# Side-chain substitutions in a minibinder against Cas2

An exposed strand poses a double chemical problem: its backbone needs hydrogen-bond partners, and its nonpolar side chains need shelter from water. This site on the CRISPR-associated endoribonuclease Cas2 from Cytophagales presented such a strand, beside helices that mixed nonpolar and charged groups. All structures and outcomes here were computed, and none was tested experimentally.

Target sequence: MLYLASYDIENDKLRLKVANSLLAAGLERLQRSVFVGTLDDGGQQRLLTEINRYLLDADPAGTQFMLMPLAEAYARKTDWLGHGPPDWTYHCHQALTLII

Starting binder, 94 residues: MSQFQQVLEAAKKLFEHARKHGGPTSVRLEARDGRTFIINLLSSGRIEFFLIDENGTHLLSEKELEKEFDDYMRKNPGAMPVSEIPKKIREAMQ

Backbone model:
């Protein structure tokens, strides 16, 4: 399923950890704190578990994270101004997982 | 060619196929020691490398991930045979 992830995190080290988790999960940065990409149910659960672990040690007043499911057909209709637009067809691709 | 380079070459072919026909643009290799090796194709065409371990998710260079992967495969001879990993990656193009 396609997801939009967004955060508002004041702590710089924590923010980098969250961004790295999103990138490693296969999401790509659309804006400074906004990411998009496809996750299966296992990928979604692993990502949420990892990010929640980081946030447990954070100041709750300065920390937010959301992961919002998107309908691909509507994402492709996004109005975009400025530098861009995103490659929505690319963001709908998935991961190959192998146990080694 | 190193074991990692064989895997990376297969992943690049998978990614070329995915851009033309659809399919995976990320390869996740879940190791039996609890780590995960990740090769991701970005929309720009660049490839990024990650390692997930008990300390979190780490962006690595190609050489850094190669070292960790090759060390894992050497230390784990009962794991998936080195020739099978590229083969399974290529099979995913179907």
């Amino acid at each position: 399923m396609l997801y939009l992830a967004s955060y508002d995190i004041e702590n710089d080290k924590l923010r980098l950890k969250v961004a790295n988790s999103l990138l490693a999960a296969g999401l790509e940065r659309l804006q400074r704190s906004v990411f998009v990409g496809t996750l299966d149910d296992g990928g979604q659960q692993r990502l949420l578990t990892e990010i929640n672990r980081y946030l447990l040690d954070a100041d709750p007043a300065g920390t937010q994270f959301m992961l919002m499911p998107l309908a691909e057909a509507y994402a492709r209709k996004t109005d975009w101004l400025g530098h861009g637009p995103p490659d929505w067809t690319y963001h709908c691709h998935q991961a190959l997982t192998l146990i080694i | 060619m190193s074991q990692f380079q064989q895997v990376l070459e297969a992943a690049k072919k998978l990614f070329e196929h995915a851009r033309k026909h659809g399919g995976p643009t990320s390869v996740r290799l879940e190791a039996r020691d609890g780590r995960t090796f990740i090769i991701n194709l970005l929309s720009s065409g660049r490839i990024e490398f990650f390692l997930i371990d008990e300390n979190g998710t780490h962006l690595l260079s190609e050489k850094e991930l190669e070292k960790e992967f090759d060390d894992y495969m050497r230390k784990n001879p009962g794991a998936m045979p080195v020739s099978e990993i590229p083969k399974k990656i290529r099979e995913a193009m179907q």

The binder's first strand paired with target L96, L98 and I100, while its other strands lay against target residues including L23, A24 and Y90. Each step was compared with the reference, the best design up to that point.

## Step 1: L41Q and L59Q

For L41Q with L59Q, predicted binding was higher. Binder position 41, in strand 2, kept its backbone hydrogen bond to target Y90, and position 59, in strand 4, still only grazed target N20. Elsewhere, binder R19 met target Y90 and binder R28 met target R46. These contacts did not clearly explain the gain or single out either substitution. Both entered the reference.

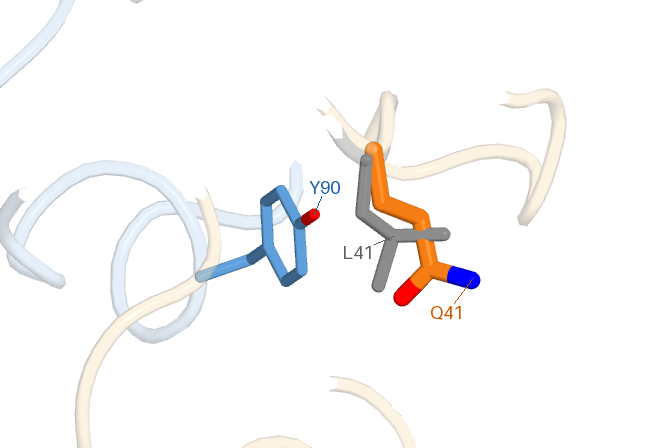
L41Q beside target Y90, with the old side chain in gray, the new one in orange and the target in blue. In every panel, a dashed line is a polar contact in that particular model; some don't hold up in repeat predictions, and the text doesn't count them.

## Step 2: E30K and A79S

The predicted consequence of E30K with A79S was preserved binding. In strand 1, binder E30 had formed a salt bridge with target R46, whereas lysine put a like charge there. Its backbone bonds to target L98 and I100 survived, suggesting that strand pairing mattered more than this charge. Binder loop position 79 stayed marginal to target I100. Neither substitution was kept.

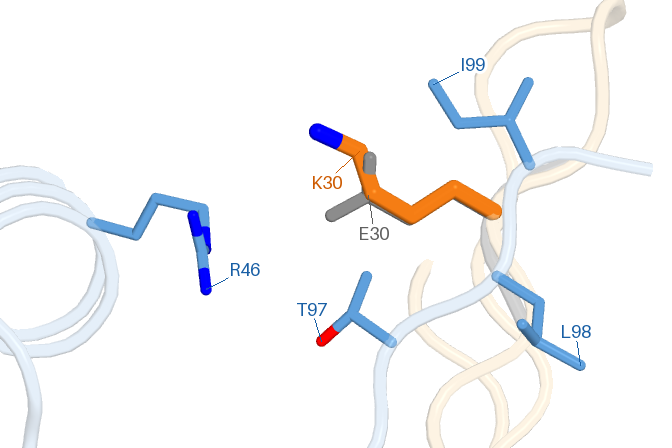
E30K with target R46, T97, L98 and I99.

## Step 3: P24T and T57W

The model suggested that P24T with T57W left affinity far lower than before. Binder P24, in a loop, had rested on target A95 and L96. Binder T57, in strand 4, had touched target N20 and S21 and hydrogen-bonded to target E50. The variant could not be placed reliably, so its contacts were unknown. A looser loop or an oversized indole could have been responsible. The reference stood.

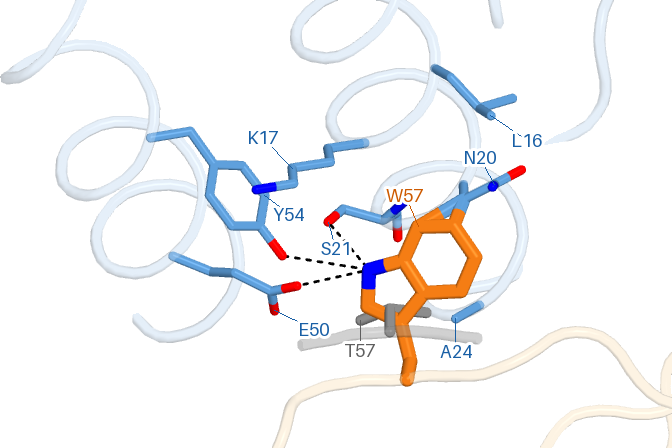
T57W among target residues including N20, S21, E50 and Y54.

## Step 4: R32Y and F50L

For R32Y with F50L, computed binding was much lower. Tyrosine at binder loop position 32 touched target I99 as well as I100. Leucine at position 50, in strand 3, still met target L23 and A24, but binder N40 lost its hydrogen bond to the target A24 backbone. Removing the ring may have disturbed that patch, although this pair alone could not establish the cause. Both were dropped.

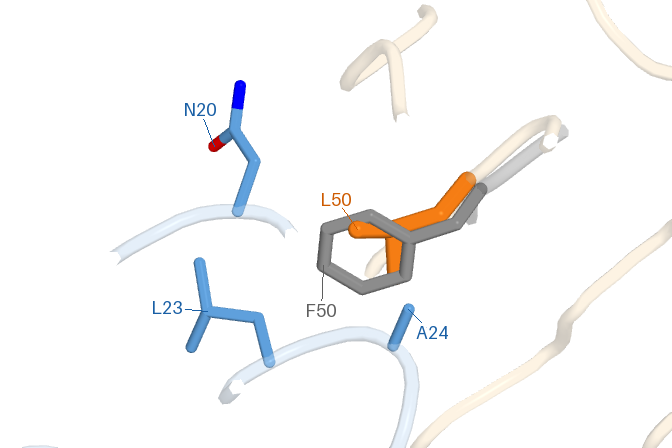
F50L with target N20, L23 and A24.

## Step 5: Q41P and M80K

The modelled consequence of Q41P with M80K was greatly weakened binding. Binder positions 41 and 42 both lost their backbone hydrogen bonds to target Y90, plausibly because proline lacks an amide hydrogen and distorts strands. Binder M80 had also covered target I100 from a loop, whereas the charged lysine scarcely reached it. Either change could have been costly, and neither was retained.

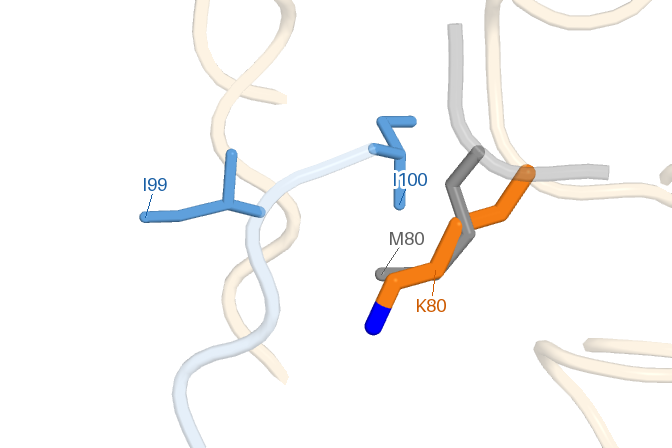
M80K with target I99 and I100.

## Step 6: F50I

The model suggested that F50I alone left affinity far lower than before. Like leucine, isoleucine maintained contact with target L23 and A24 while the bond from binder N40 to the A24 backbone disappeared. Binder T57 also left target S21. Nonpolar character was apparently insufficient: the broad, flat ring may have set the spacing between binder sheet and target helix. F50 stayed.

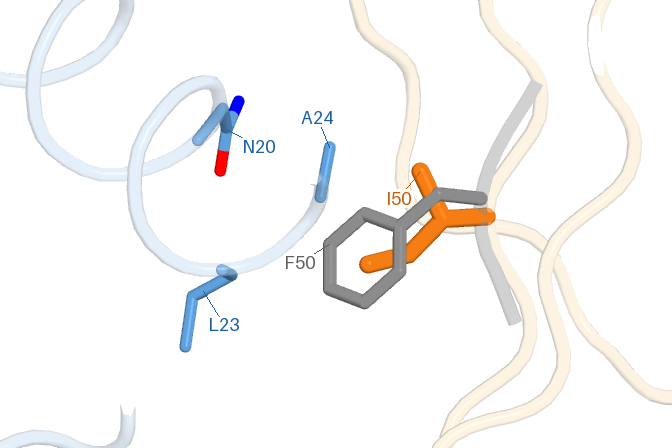
F50I with target N20, L23 and A24.

## Step 7: S43V and S44R

For S43V with S44R, expected binding was lower. Binder S43, in a loop, had hydrogen-bonded to target E28 through both backbone and side chain. Valine touched target E28 and Y90 but made neither bond, and binder R44 formed no compensating salt bridge. Depriving the carboxylate of its partners was a likely cost. The pair was discarded.

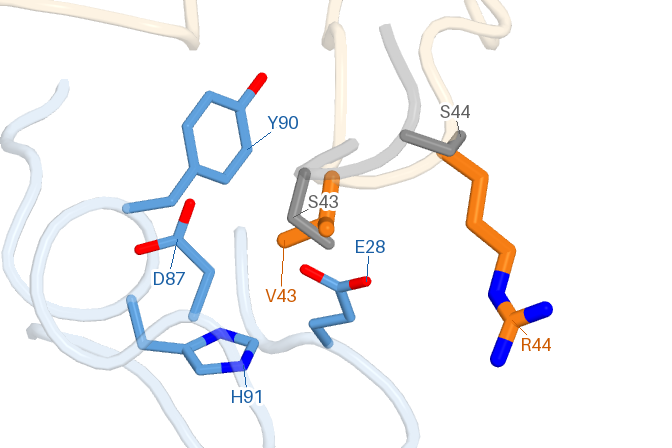
S43V and S44R with target E28, D87, Y90 and H91.

## Step 8: A18Y

The predicted consequence of A18Y was weakened binding. At this position in binder helix 1, alanine and tyrosine alike only brushed target H93, so the contacts did not explain the loss. Alanine was retained.

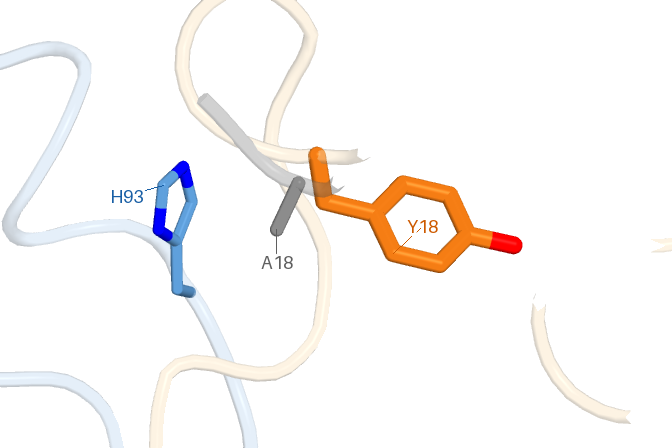
A18Y with target H93.

## Step 9: L42F and I52V

The model suggested that L42F with I52V left affinity higher than before. In binder strand 2, phenylalanine kept leucine's contact with target E28 and its backbone bond to target Y90, and additionally reached target L23. Binder position 52, in strand 3, remained peripheral to target E50. Wider nonpolar coverage by the ring seemed the likelier explanation, though it was not isolated. Both joined the reference.

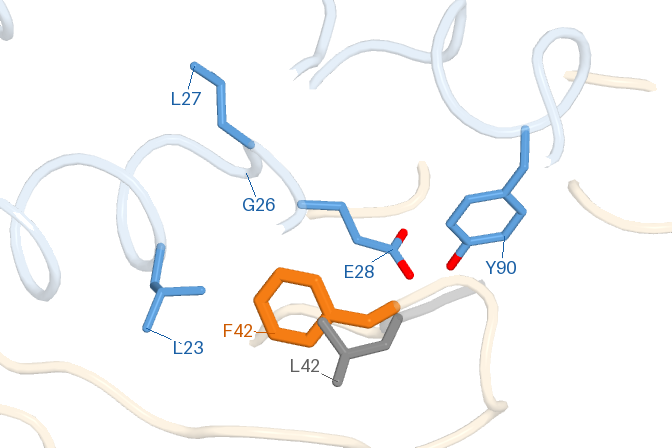
L42F with target L23, G26, L27, E28 and Y90.

## Step 10: R32Y

For R32Y alone, predicted binding was steady. In this background, neither arginine nor tyrosine made much contact with target I100. Together with the F50I result, this pointed to F50L as the probable source of the loss in step 4. The reference was unchanged.

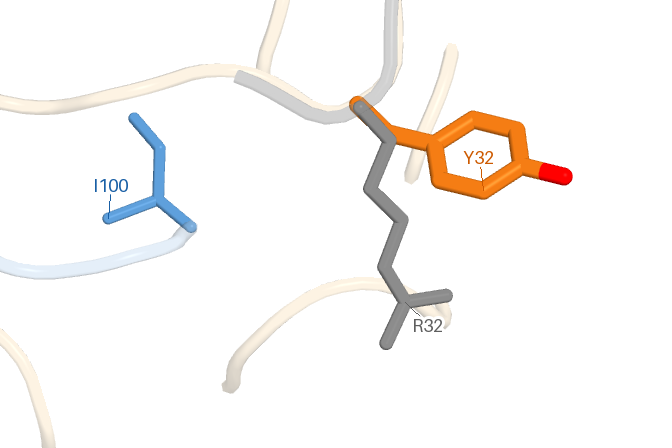
R32Y with target I100.

## Step 11: T25R and F42T

The computed consequence of T25R with F42T was weakened binding. Binder loop position 25 still lay against target Y90 and H93 but lost its backbone pairing with target Q94. The short threonine at position 42 gave up target L23 and the backbone bond to Y90, and binder R19 also left Y90. Both substitutions may have contributed, and both were dropped.

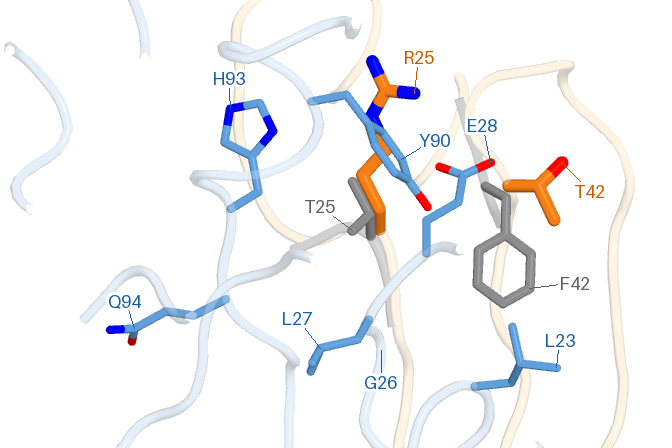
T25R and F42T with target residues including L23, E28, Y90, H93 and Q94.

## Step 12: G22N and T57R

The model suggested that G22N with T57R left affinity far lower than before. Binder N22, in a loop, gained a hydrogen bond to target H93. Binder R57 abandoned threonine's contacts with target N20, S21, E50 and Y54, instead touching target L23 and forming a salt bridge with target E28. Both large replacements of T57 thus accompanied large losses, hinting at a preference for a small polar residue, though neither was tried alone. The reference stood.

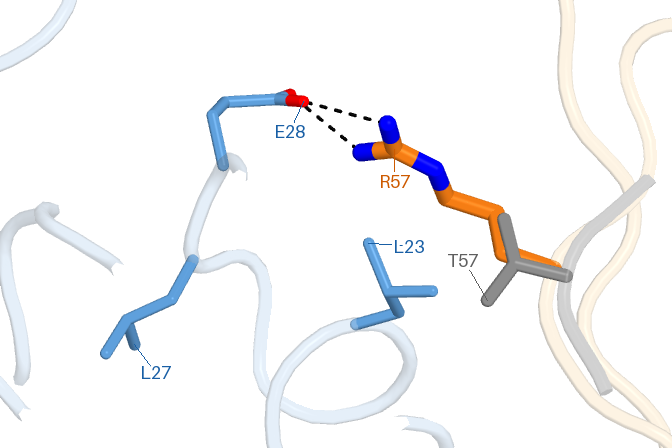
T57R with target L23, L27 and E28, the old binder overlaid on the new pose.

## Step 13: G56N and Y72F

For G56N with Y72F, modelled binding was about level. Binder loop position 56 stayed at the fringe, near target R53 and Y54. In binder helix 2, removing the Y72 hydroxyl removed a hydrogen bond to the target I100 backbone, but the ring remained against that residue. Binder A31 gained contact with I100 as binder F69 lost it. The hydroxyl appeared dispensable, but neither substitution was adopted.

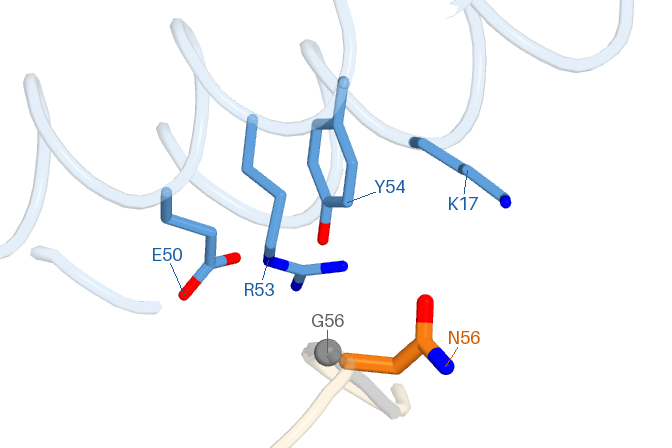
G56N with target K17, E50, R53 and Y54.

## Step 14: E48M

The predicted consequence of E48M was strengthened binding. Both side chains only skimmed target L23 from binder strand 3, but binder F42 now also touched target G26. Replacing a carboxylate beside a nonpolar patch may have eased its burial or let the ring settle closer. E48M was carried forward.

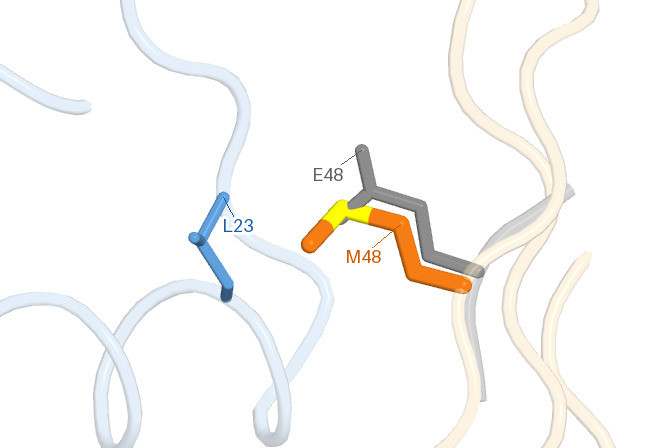
E48M with target L23.

## Step 15: A31F and F42L

The model suggested that A31F with F42L left affinity lower than before. From strand 1, binder F31 reached target I100, but binder F37 and F69 lost contact with it and binder Y72 lost its hydrogen bond, as though the new ring crowded them out. Binder L42 no longer covered target L23 or G26. Either effect could have mattered, and the pair was set aside.

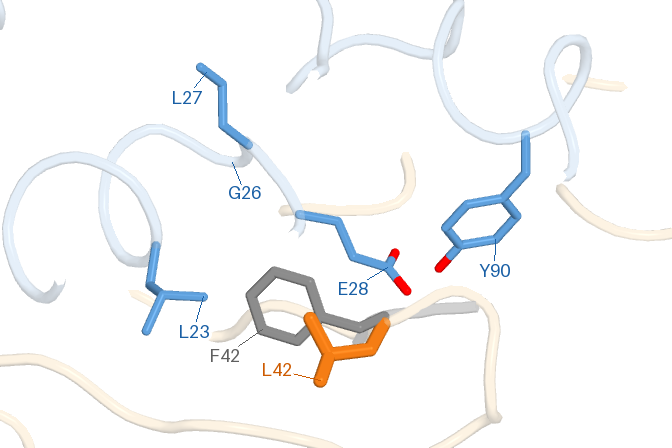
F42L with target L23, G26, L27, E28 and Y90.

## Step 16: S26L and Q59L

For S26L with Q59L, expected binding was steady. Binder position 26, in strand 1, kept its contact with target A95 and its backbone pairing with target L96, while position 59 remained marginal to target N20. Elsewhere, binder N40 lost its bond to target A24 and binder F42 left target G26, perhaps offset by new contacts with target R46 and I100. The reference did not change.

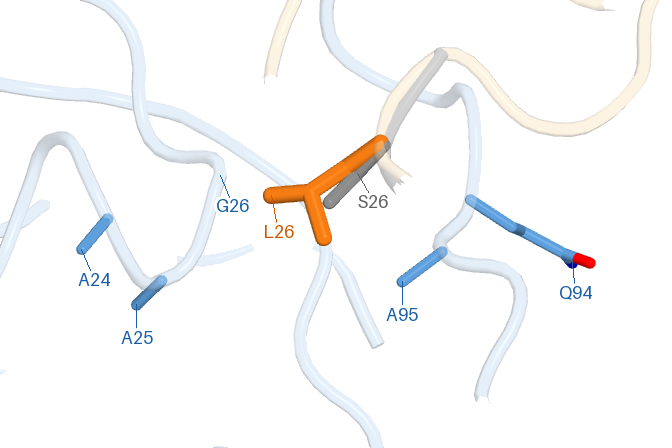
S26L with target A24, A25, G26, Q94 and A95.

## Step 17: F42K

The computed consequence of F42K was weakened binding. Lysine kept the backbone bond to target Y90 and touched target E28 without forming a salt bridge, but lost target L23 and G26. This single substitution supported the inference that the ring supplied coverage that leucine, threonine and lysine could not. F42 was retained.

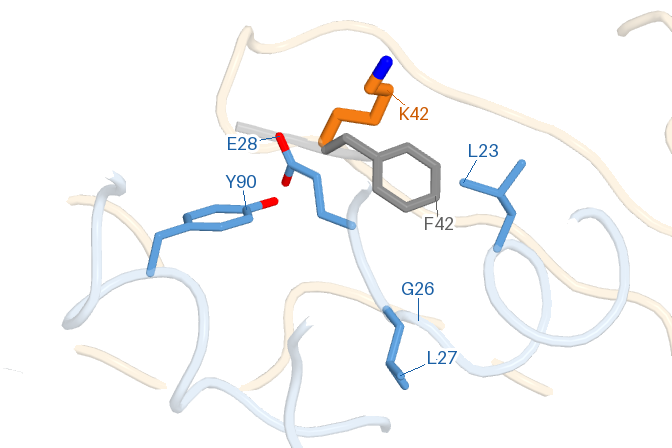
F42K with target L23, G26, L27, E28 and Y90.

## Step 18: N40H and I85T

The model suggested that N40H with I85T left affinity far lower than before. In strand 2, binder N40 had hydrogen-bonded to the backbone of target L23 and A24. Histidine merely leaned on target G26, which binder F42 ceased to touch. In helix 3, binder T85 hardly reached target I100, which isoleucine had covered. The polar and nonpolar losses could not be separated, and neither substitution was kept.

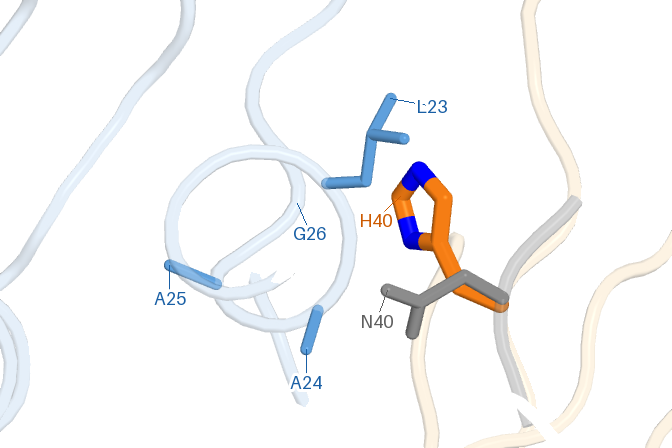
N40H with target L23, A24, A25 and G26.

## The final design

The best design came from step 14 and carried L41Q, L42F, E48M, I52V and L59Q. Its predicted binding was far better than that of the start, and its interface was modelled with confidence.

Final sequence: MSQFQQVLEAAKKLFEHARKHGGPTSVRLEARDGRTFIINQFSSGRIMFFLVDENGTHQLSEKELEKEFDDYMRKNPGAMPVSEIPKKIREAMQ

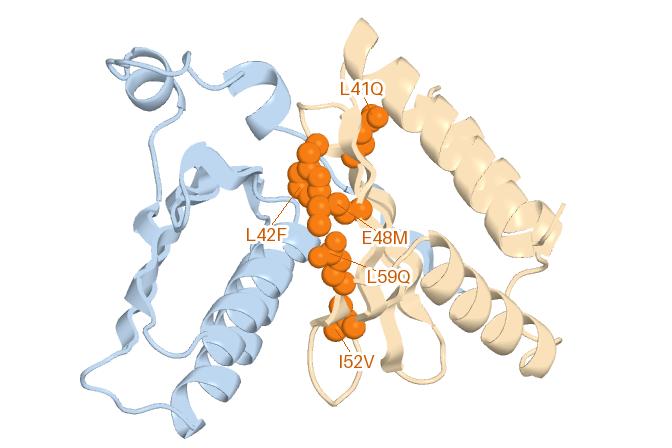
The whole final complex, with the target in pale blue, the binder in pale orange and side chains that differ from the start as orange spheres.

## What this target wanted from a binder

The predictions favored backbone pairing from binder T25, S26, R28 and E30 to target Q94, L96, L98 and I100, with nonpolar side chains such as binder L29, F37, M80 and I85 sheltering I100. Binder positions 26, 30, 32 and 72 tolerated the replacements tried.

Against the target surface from L23 to E28, they favored aromatic rings at binder positions 42 and 50, and methionine over glutamate at 48, each supported by a single substitution. Paired substitutions suggested, less firmly, compact hydrogen-bonding side chains at binder 40, 43 and 57, and a backbone at 41 and 42 able to bond to target Y90.

The predictions disfavored replacing either ring with the nonaromatic residues tried, or putting tyrosine at binder 18. With the same caution about pairs, they also argued against proline in strand 2, bulk at binder 31 or 57, and polar residues at binder 80 or 85.